# Shaping a minibinder against MmcQ

A histidine in a loop of the MmcQ protein, from Pseudomonadota, offers a binder both a ring to lean on and a partner for hydrogen bonding. It belongs to a site rich in aromatic residues and lysines, which our 72-residue minibinder meets with helices, strands and loops. All structures and binding effects described here are computed, and none has been measured.

Target sequence: MKREALFAAVFEKYQVEPDYPWDKFKDYAVLRHRYKRKWFGVVLSISGAKLGLESDEIVDIVNVKVMPSAVGSLRMQPGILPGYHMNKEHWITVLLDKVPDEDILGLLDESFSLTR

Starting binder: GIDPIVSIRAYAKKDEKINGLDIYYLVKTKSGEELLLKEDELDAYQKEVAKNQDYDELDDLWHEALENIEIQ

Each step modifies the parent sequence, meaning the best design so far.

## 1. Aspartate in place of Asn19

Binder Asn19, in the second strand, hydrogen-bonds to the backbone of target Ser45 and, through its own backbone, to target Tyr28. With aspartate, the design ranks about the same, so the parent sequence stays. Those bonds disappear and the aspartate only grazes target Lys50, suggesting that they contribute little.

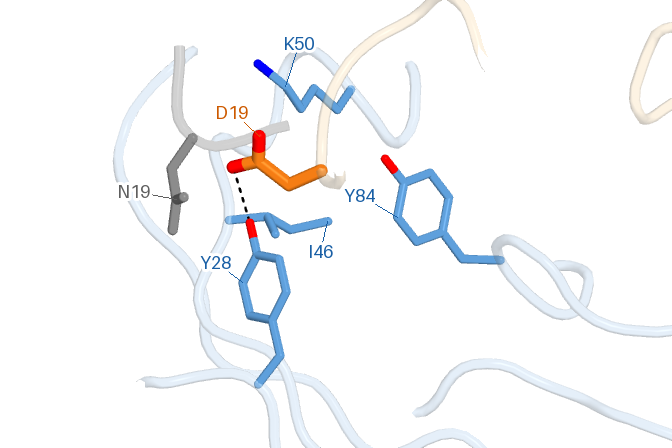
Aspartate in place of Asn19 near target Tyr28 and Lys50, with the old binder overlaid on the new pose, the old side chain gray, the new orange and target residues blue. The close-ups each come from a single predicted structure, whose polar contacts are dashed; the text goes by what most predictions agree on, which may be fewer bonds.

## 2. Glutamate in place of Asp3, proline in place of Asn19, glutamine in place of Asp43

Binder Asp3 lies in a loop without lasting target contact, while Asn19 bonds to target Tyr28 and Ser45. Asp43, in the binder's first helix, touches target Lys88 and bonds to its backbone, close to the like-charged Glu89.

Predicted binding is essentially unchanged, and the set is dropped. The proline rests on target Ile58, the glutamine holds target Lys88 and adds Asn87, and the glutamate finds no partner. Losses at binder Glu39 and Tyr55 may offset the gains.

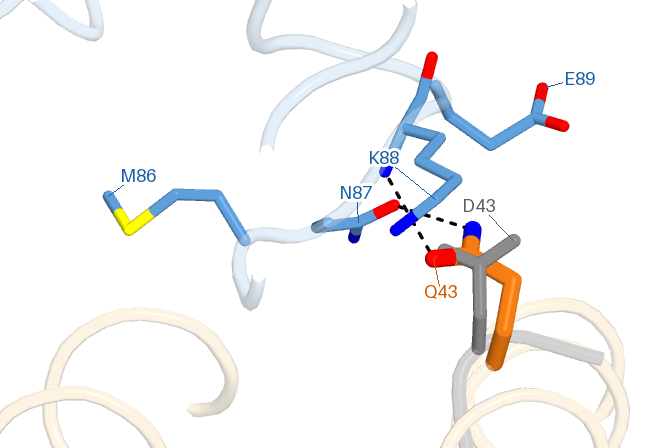
Glutamine in place of Asp43, with target Asn87, Lys88 and Glu89.

## 3. Threonine in place of Asn19

This replacement again removes the asparagine bonded to target Tyr28 and Ser45. It ranks level with the parent sequence and is not kept. Threonine lies against target Ile46 and Ile58 and pairs backbone to backbone with Ser47. The position seems to accept quite different arrangements.

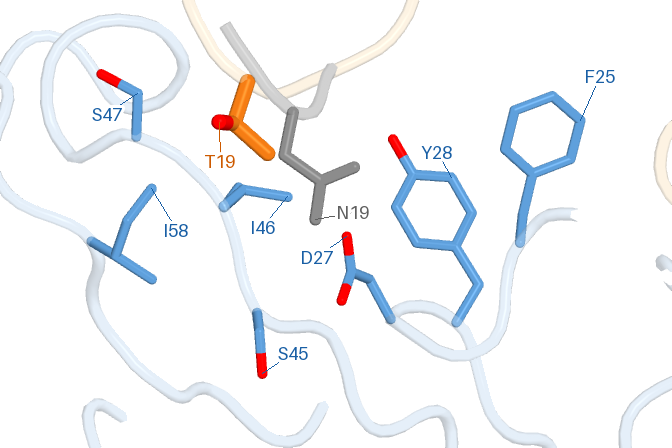
Threonine in place of Asn19, with target Tyr28, Ile46, Ser47 and Ile58.

## 4. Histidine in place of Tyr55

Tyr55, in the binder's second helix, covers target Asn87, Glu89 and His90. The modelled interface is neither better nor worse with histidine, so tyrosine stays. The smaller ring reaches only target His90, which suggests that the wider coverage is dispensable.

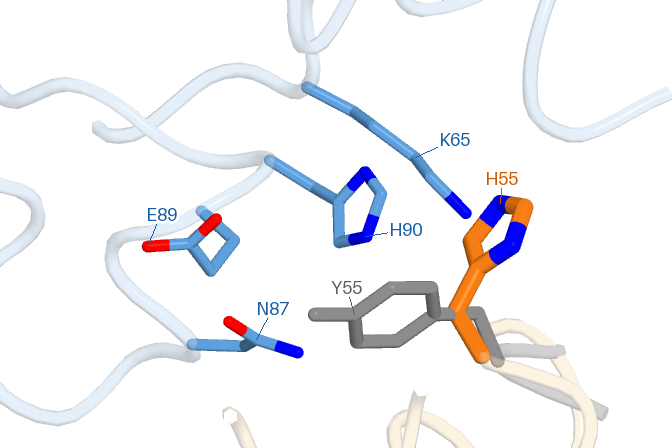
Histidine in place of Tyr55, with target Asn87, Glu89 and His90.

## 5. Leucine in place of Tyr55

Here an aliphatic side chain replaces the ring lying on target Asn87, Glu89 and His90. The ranking hardly moves, and the parent sequence stands. Leucine still touches target His90, which binder Asp59 now also engages. Aromaticity appears unnecessary here.

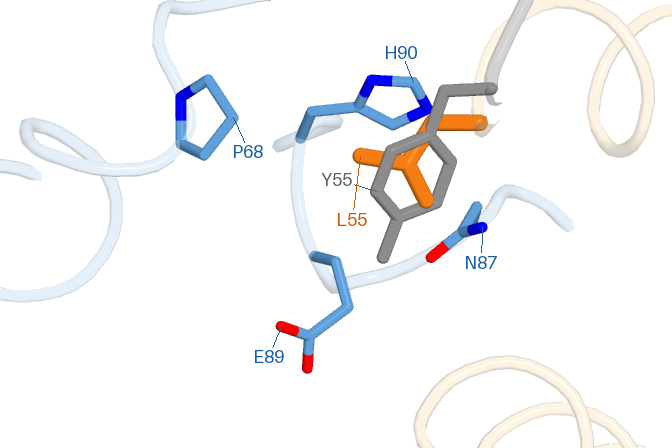
Leucine in place of Tyr55, with target Asn87, Glu89 and His90.

## 6. Methionine in place of Glu39

Glu39, in the binder's first helix, lies against target His85, hydrogen-bonds to its ring and backbone, and forms a salt bridge with target Lys88. Methionine gives a comparable predicted binder and is not adopted. It contacts target Tyr84 and His85, while binder Tyr25 gains a hydrogen bond to that histidine, perhaps compensating for the lost carboxylate.

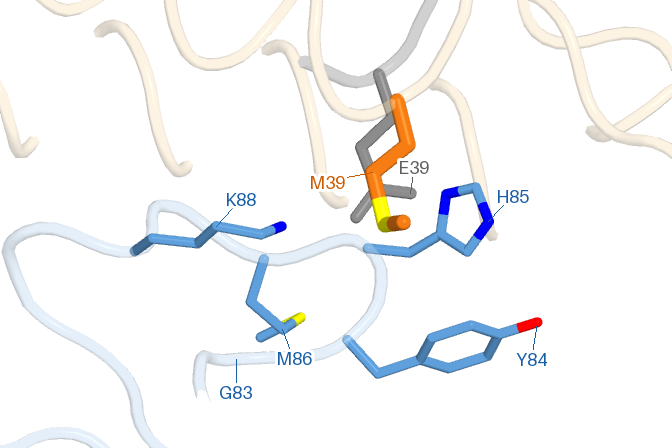
Methionine in place of Glu39, with target Tyr84, His85 and Lys88.

## 7. Leucine in place of Lys14, threonine in place of Asp15, histidine in place of Lys47

In the binder's first strand, Lys14 leans on target Phe25 and Asp15 has no steady partner. Lys47, in its first helix, pairs with target Glu89. Together the replacements leave predicted binding about where it was, and none is retained. Leucine keeps the Phe25 contact, threonine brushes target Lys50, and histidine trades the salt bridge for a hydrogen bond, plausibly an even exchange overall.

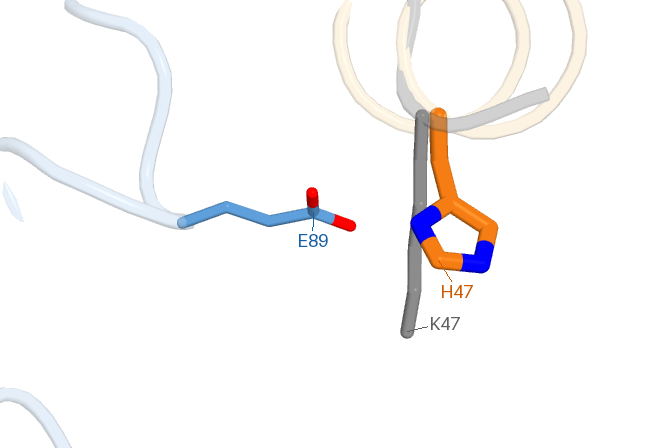
Histidine in place of Lys47, with target Glu89.

## 8. Tyrosine in place of Glu39, isoleucine in place of His63, valine in place of Glu67

Binder Glu39 engages target His85 and Lys88. In the binder's second helix, His63 nestles against target Trp39, Met86 and Trp91, and Glu67 bonds to target Arg32 and Trp39.

This variant ranks far worse and is discarded. It cannot be placed reliably on the target, so there are no new contacts to interpret. Lost polar bonds or the addition of β-branched residues to a helix could contribute, but no single replacement can be blamed.

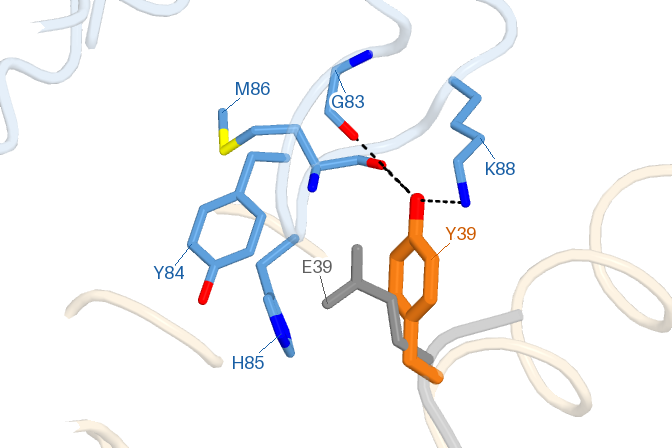
Tyrosine in place of Glu39, with target Tyr84, His85 and Lys88.

## 9. Asparagine in place of Gln46

Gln46, in the binder's first helix, hydrogen-bonds to target Asn87. Shortening it has no clear effect on predicted binding, and glutamine remains. The new amide scarcely reaches Asn87, so that bond is probably a minor contributor.

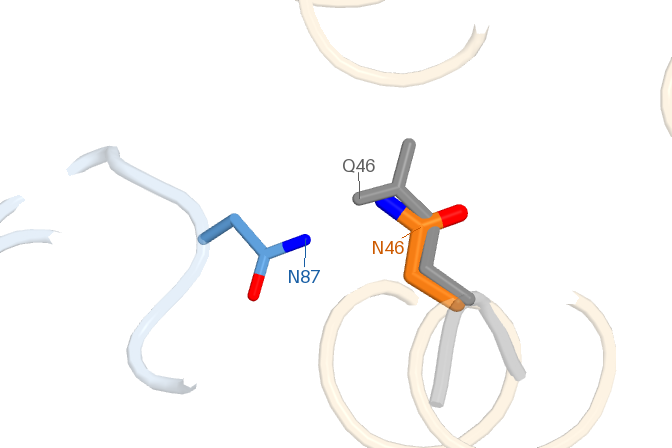
Asparagine in place of Gln46, with target Asn87.

## 10. Histidine in place of Asp43

Binder Asp43 bonds to the backbone of target Lys88, beside the negative charge of Glu89. Histidine is predicted to impair binding and is rejected. Yet it preserves that bond, adds one to target Asn87 and lies along Asn87, Lys88 and Glu89. The contacts do not explain the decline.

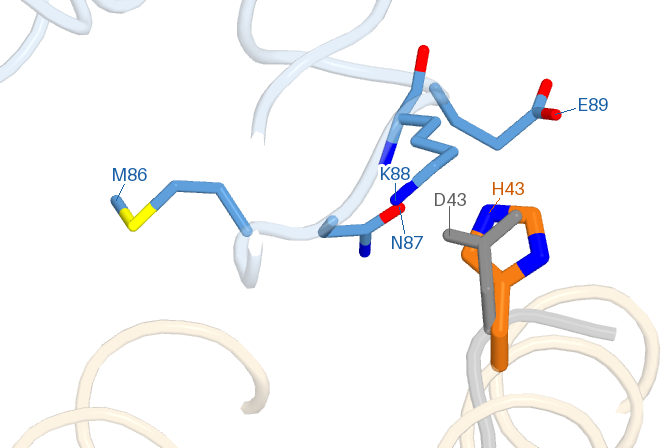
Histidine in place of Asp43, with target Asn87, Lys88 and Glu89.

## 11. Threonine in place of Asp56

From the second helix, binder Asp56 forms a salt bridge with target Lys65. The modelled interface deteriorates with threonine, so aspartate stays. Threonine makes no stable target contact, and binder Asp43 lets go of target Lys88. Losing the charge pair is a likely cause, despite new contacts from binder Asp59 and Leu66.

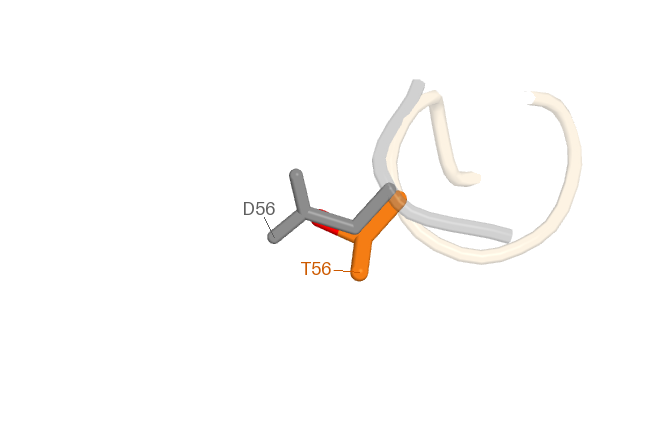
Threonine in place of Asp56, with the old binder overlaid on the new pose and no target residue near enough to draw.

## 12. Tyrosine in place of Asp59

One helical turn along, binder Asp59 pairs with target Lys65 and hydrogen-bonds to Trp91. The tyrosine variant is a far poorer predicted binder and is set aside. No dependable bound arrangement emerges. Presumably a bulky neutral ring cannot stand in for a carboxylate beside the lysine.

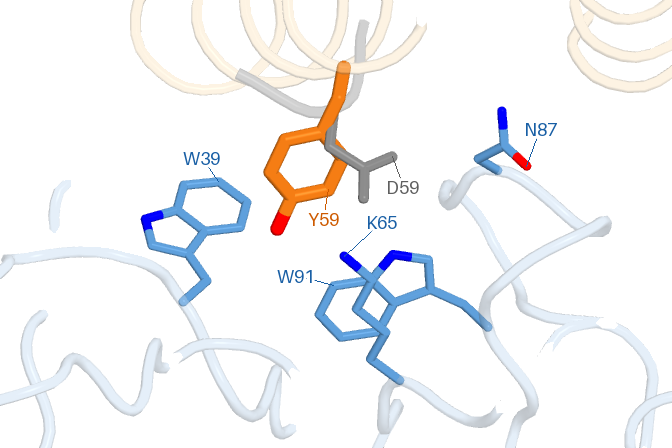
Tyrosine in place of Asp59, with target Trp39, Lys65 and Trp91.

## 13. Tryptophan in place of Ile18

Ile18, in a binder loop, touches target Ser47 and Lys50. Tryptophan ranks about equally and is not carried forward. It adds contact with target Ala49 and a backbone hydrogen bond with Ser47, so extra contact here seems insufficient on its own.

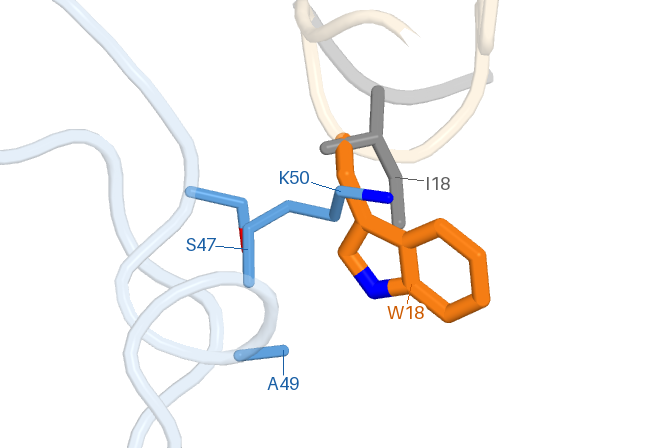
Tryptophan in place of Ile18, with target Ser47, Ala49 and Lys50.

## 14. Proline in place of Leu21

Leu21, in the binder's second strand, rests on target Phe25. With proline the modelled interface improves, and this becomes the parent sequence. The ring meets both target Phe25 and Tyr28, while the backbone of binder Gly20 bonds to target Lys50. Proline often sits well against aromatic rings, and it may also hold the neighbouring backbone in a useful shape.

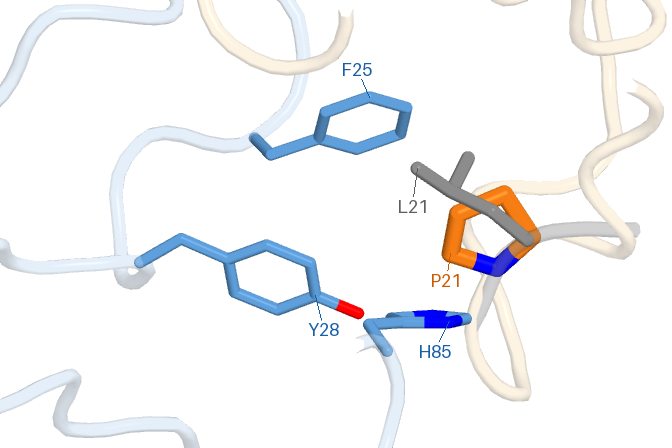
Proline in place of Leu21, with target Phe25, Tyr28 and His85.

## 15. Asparagine in place of His63

Binder His63 sits among target Trp39, Met86 and Trp91. The replacement ranks worse than the new parent sequence and is dropped. Asparagine retains only Trp39, and binder Trp62 loses contact with target His85. A small amide probably covers this largely nonpolar patch less well than a ring does.

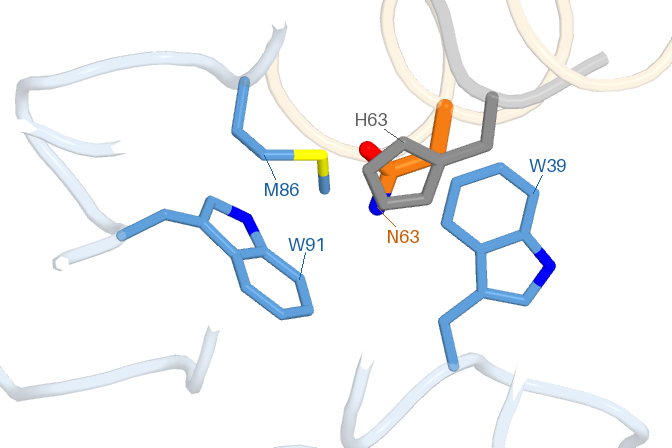
Asparagine in place of His63, with target Trp39, Met86 and Trp91.

## 16. Glutamate in place of Asp59

This replacement adds a methylene to the acid that engages target Lys65 and Trp91. The result is a far better predicted binder and takes over as the parent sequence. Glutamate preserves those bonds, lies against both residues and forms a further salt bridge with target Lys38. The likely advantage is reach, with the same charge now placed where both lysines can use it.

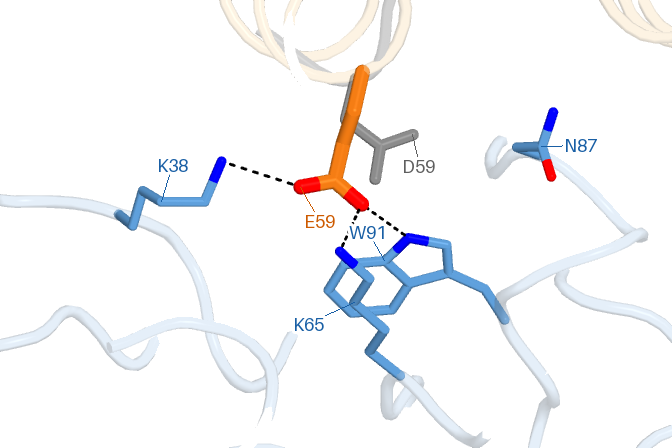
Glutamate in place of Asp59, with target Lys38, Lys65 and Trp91.

## 17. Isoleucine in place of Lys14, tyrosine in place of Ile18, methionine in place of Ile69

In the current parent sequence, Lys14 grazes target Lys24, the Ile18 backbone bonds to target Tyr28, and loop residue Ile69 just reaches target Trp22. The combination is predicted to improve binding, and all three replacements are kept.

Isoleucine now contacts target Phe25, tyrosine covers target Ser47, Ala49 and Lys50, and methionine spans target Trp22 and Phe25. Binder Asp15 gains a salt bridge with target Lys50, while binder Gly20 loses its hydrogen bonds to the target. Better nonpolar coverage may explain the gain, though the individual contributions cannot be separated.

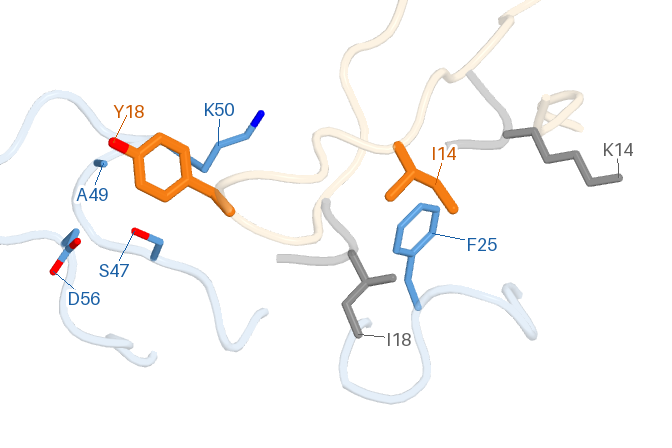
Tyrosine in place of Ile18 and isoleucine in place of Lys14 near target Phe25, Ser47, Ala49 and Lys50, with the old binder overlaid on the new pose.

## 18. Isoleucine in place of Glu67

Binder Glu67 now forms salt bridges with target Arg32 and Arg37. Isoleucine leaves the ranking much the same, so glutamate is retained. The new side chain settles against the target's Pro21 and Trp39, and this nonpolar contact may make up for the lost charge pairing.

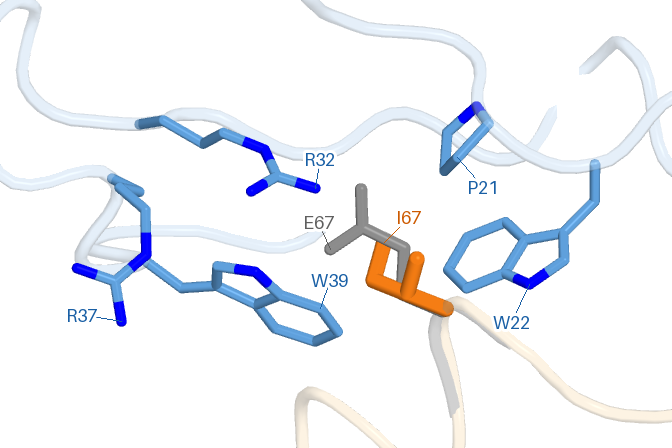
Isoleucine in place of Glu67, with target Pro21, Arg32, Arg37 and Trp39.

## The resulting design

The best design comes from step 17 and carries Ile14, Tyr18, Pro21, Glu59 and Met69. It ranks far better than the starting binder, and its interface is predicted with confidence.

Final binder: GIDPIVSIRAYAKIDEKYNGPDIYYLVKTKSGEELLLKEDELDAYQKEVAKNQDYDELEDLWHEALENMEIQ

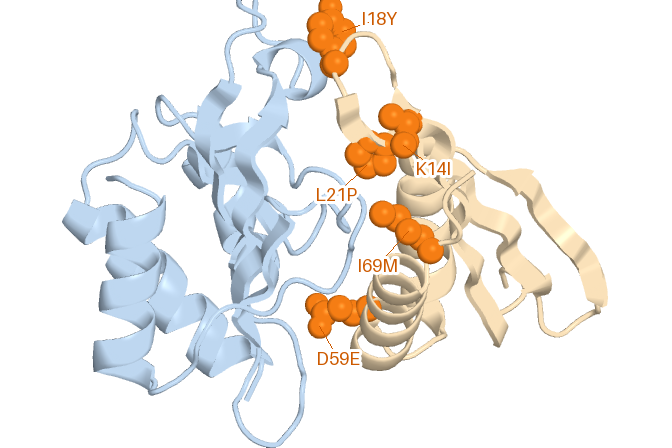
The final complex, with the target pale blue, the binder pale orange and side chains that differ from the start as orange spheres.

## What this target wants from a binder

The predictions favor acidic side chains on the binder's second helix, facing target Lys38 and Lys65. Glutamate at binder position 59 gives the largest gain, with aspartate preferred over threonine at 56. At binder position 63, histidine suits the patch of target Trp39, Met86 and Trp91 better than a small amide.

They also favor nonpolar cover for target Trp22, Phe25 and Tyr28. Binder Pro21 helps on its own, whereas Ile14 and Met69 are supported only as a group with Tyr18. Binder positions 19, 39, 46, 55 and 67 tolerate the single replacements tried, even when hydrogen bonds or salt bridges disappear.

The changes to avoid in the binder, according to these predictions, are tyrosine at 59, threonine at 56, asparagine at 63, histidine at 43, and the combination of Tyr39, Ile63 and Val67. Added contacts alone do not reliably make a better predicted binder.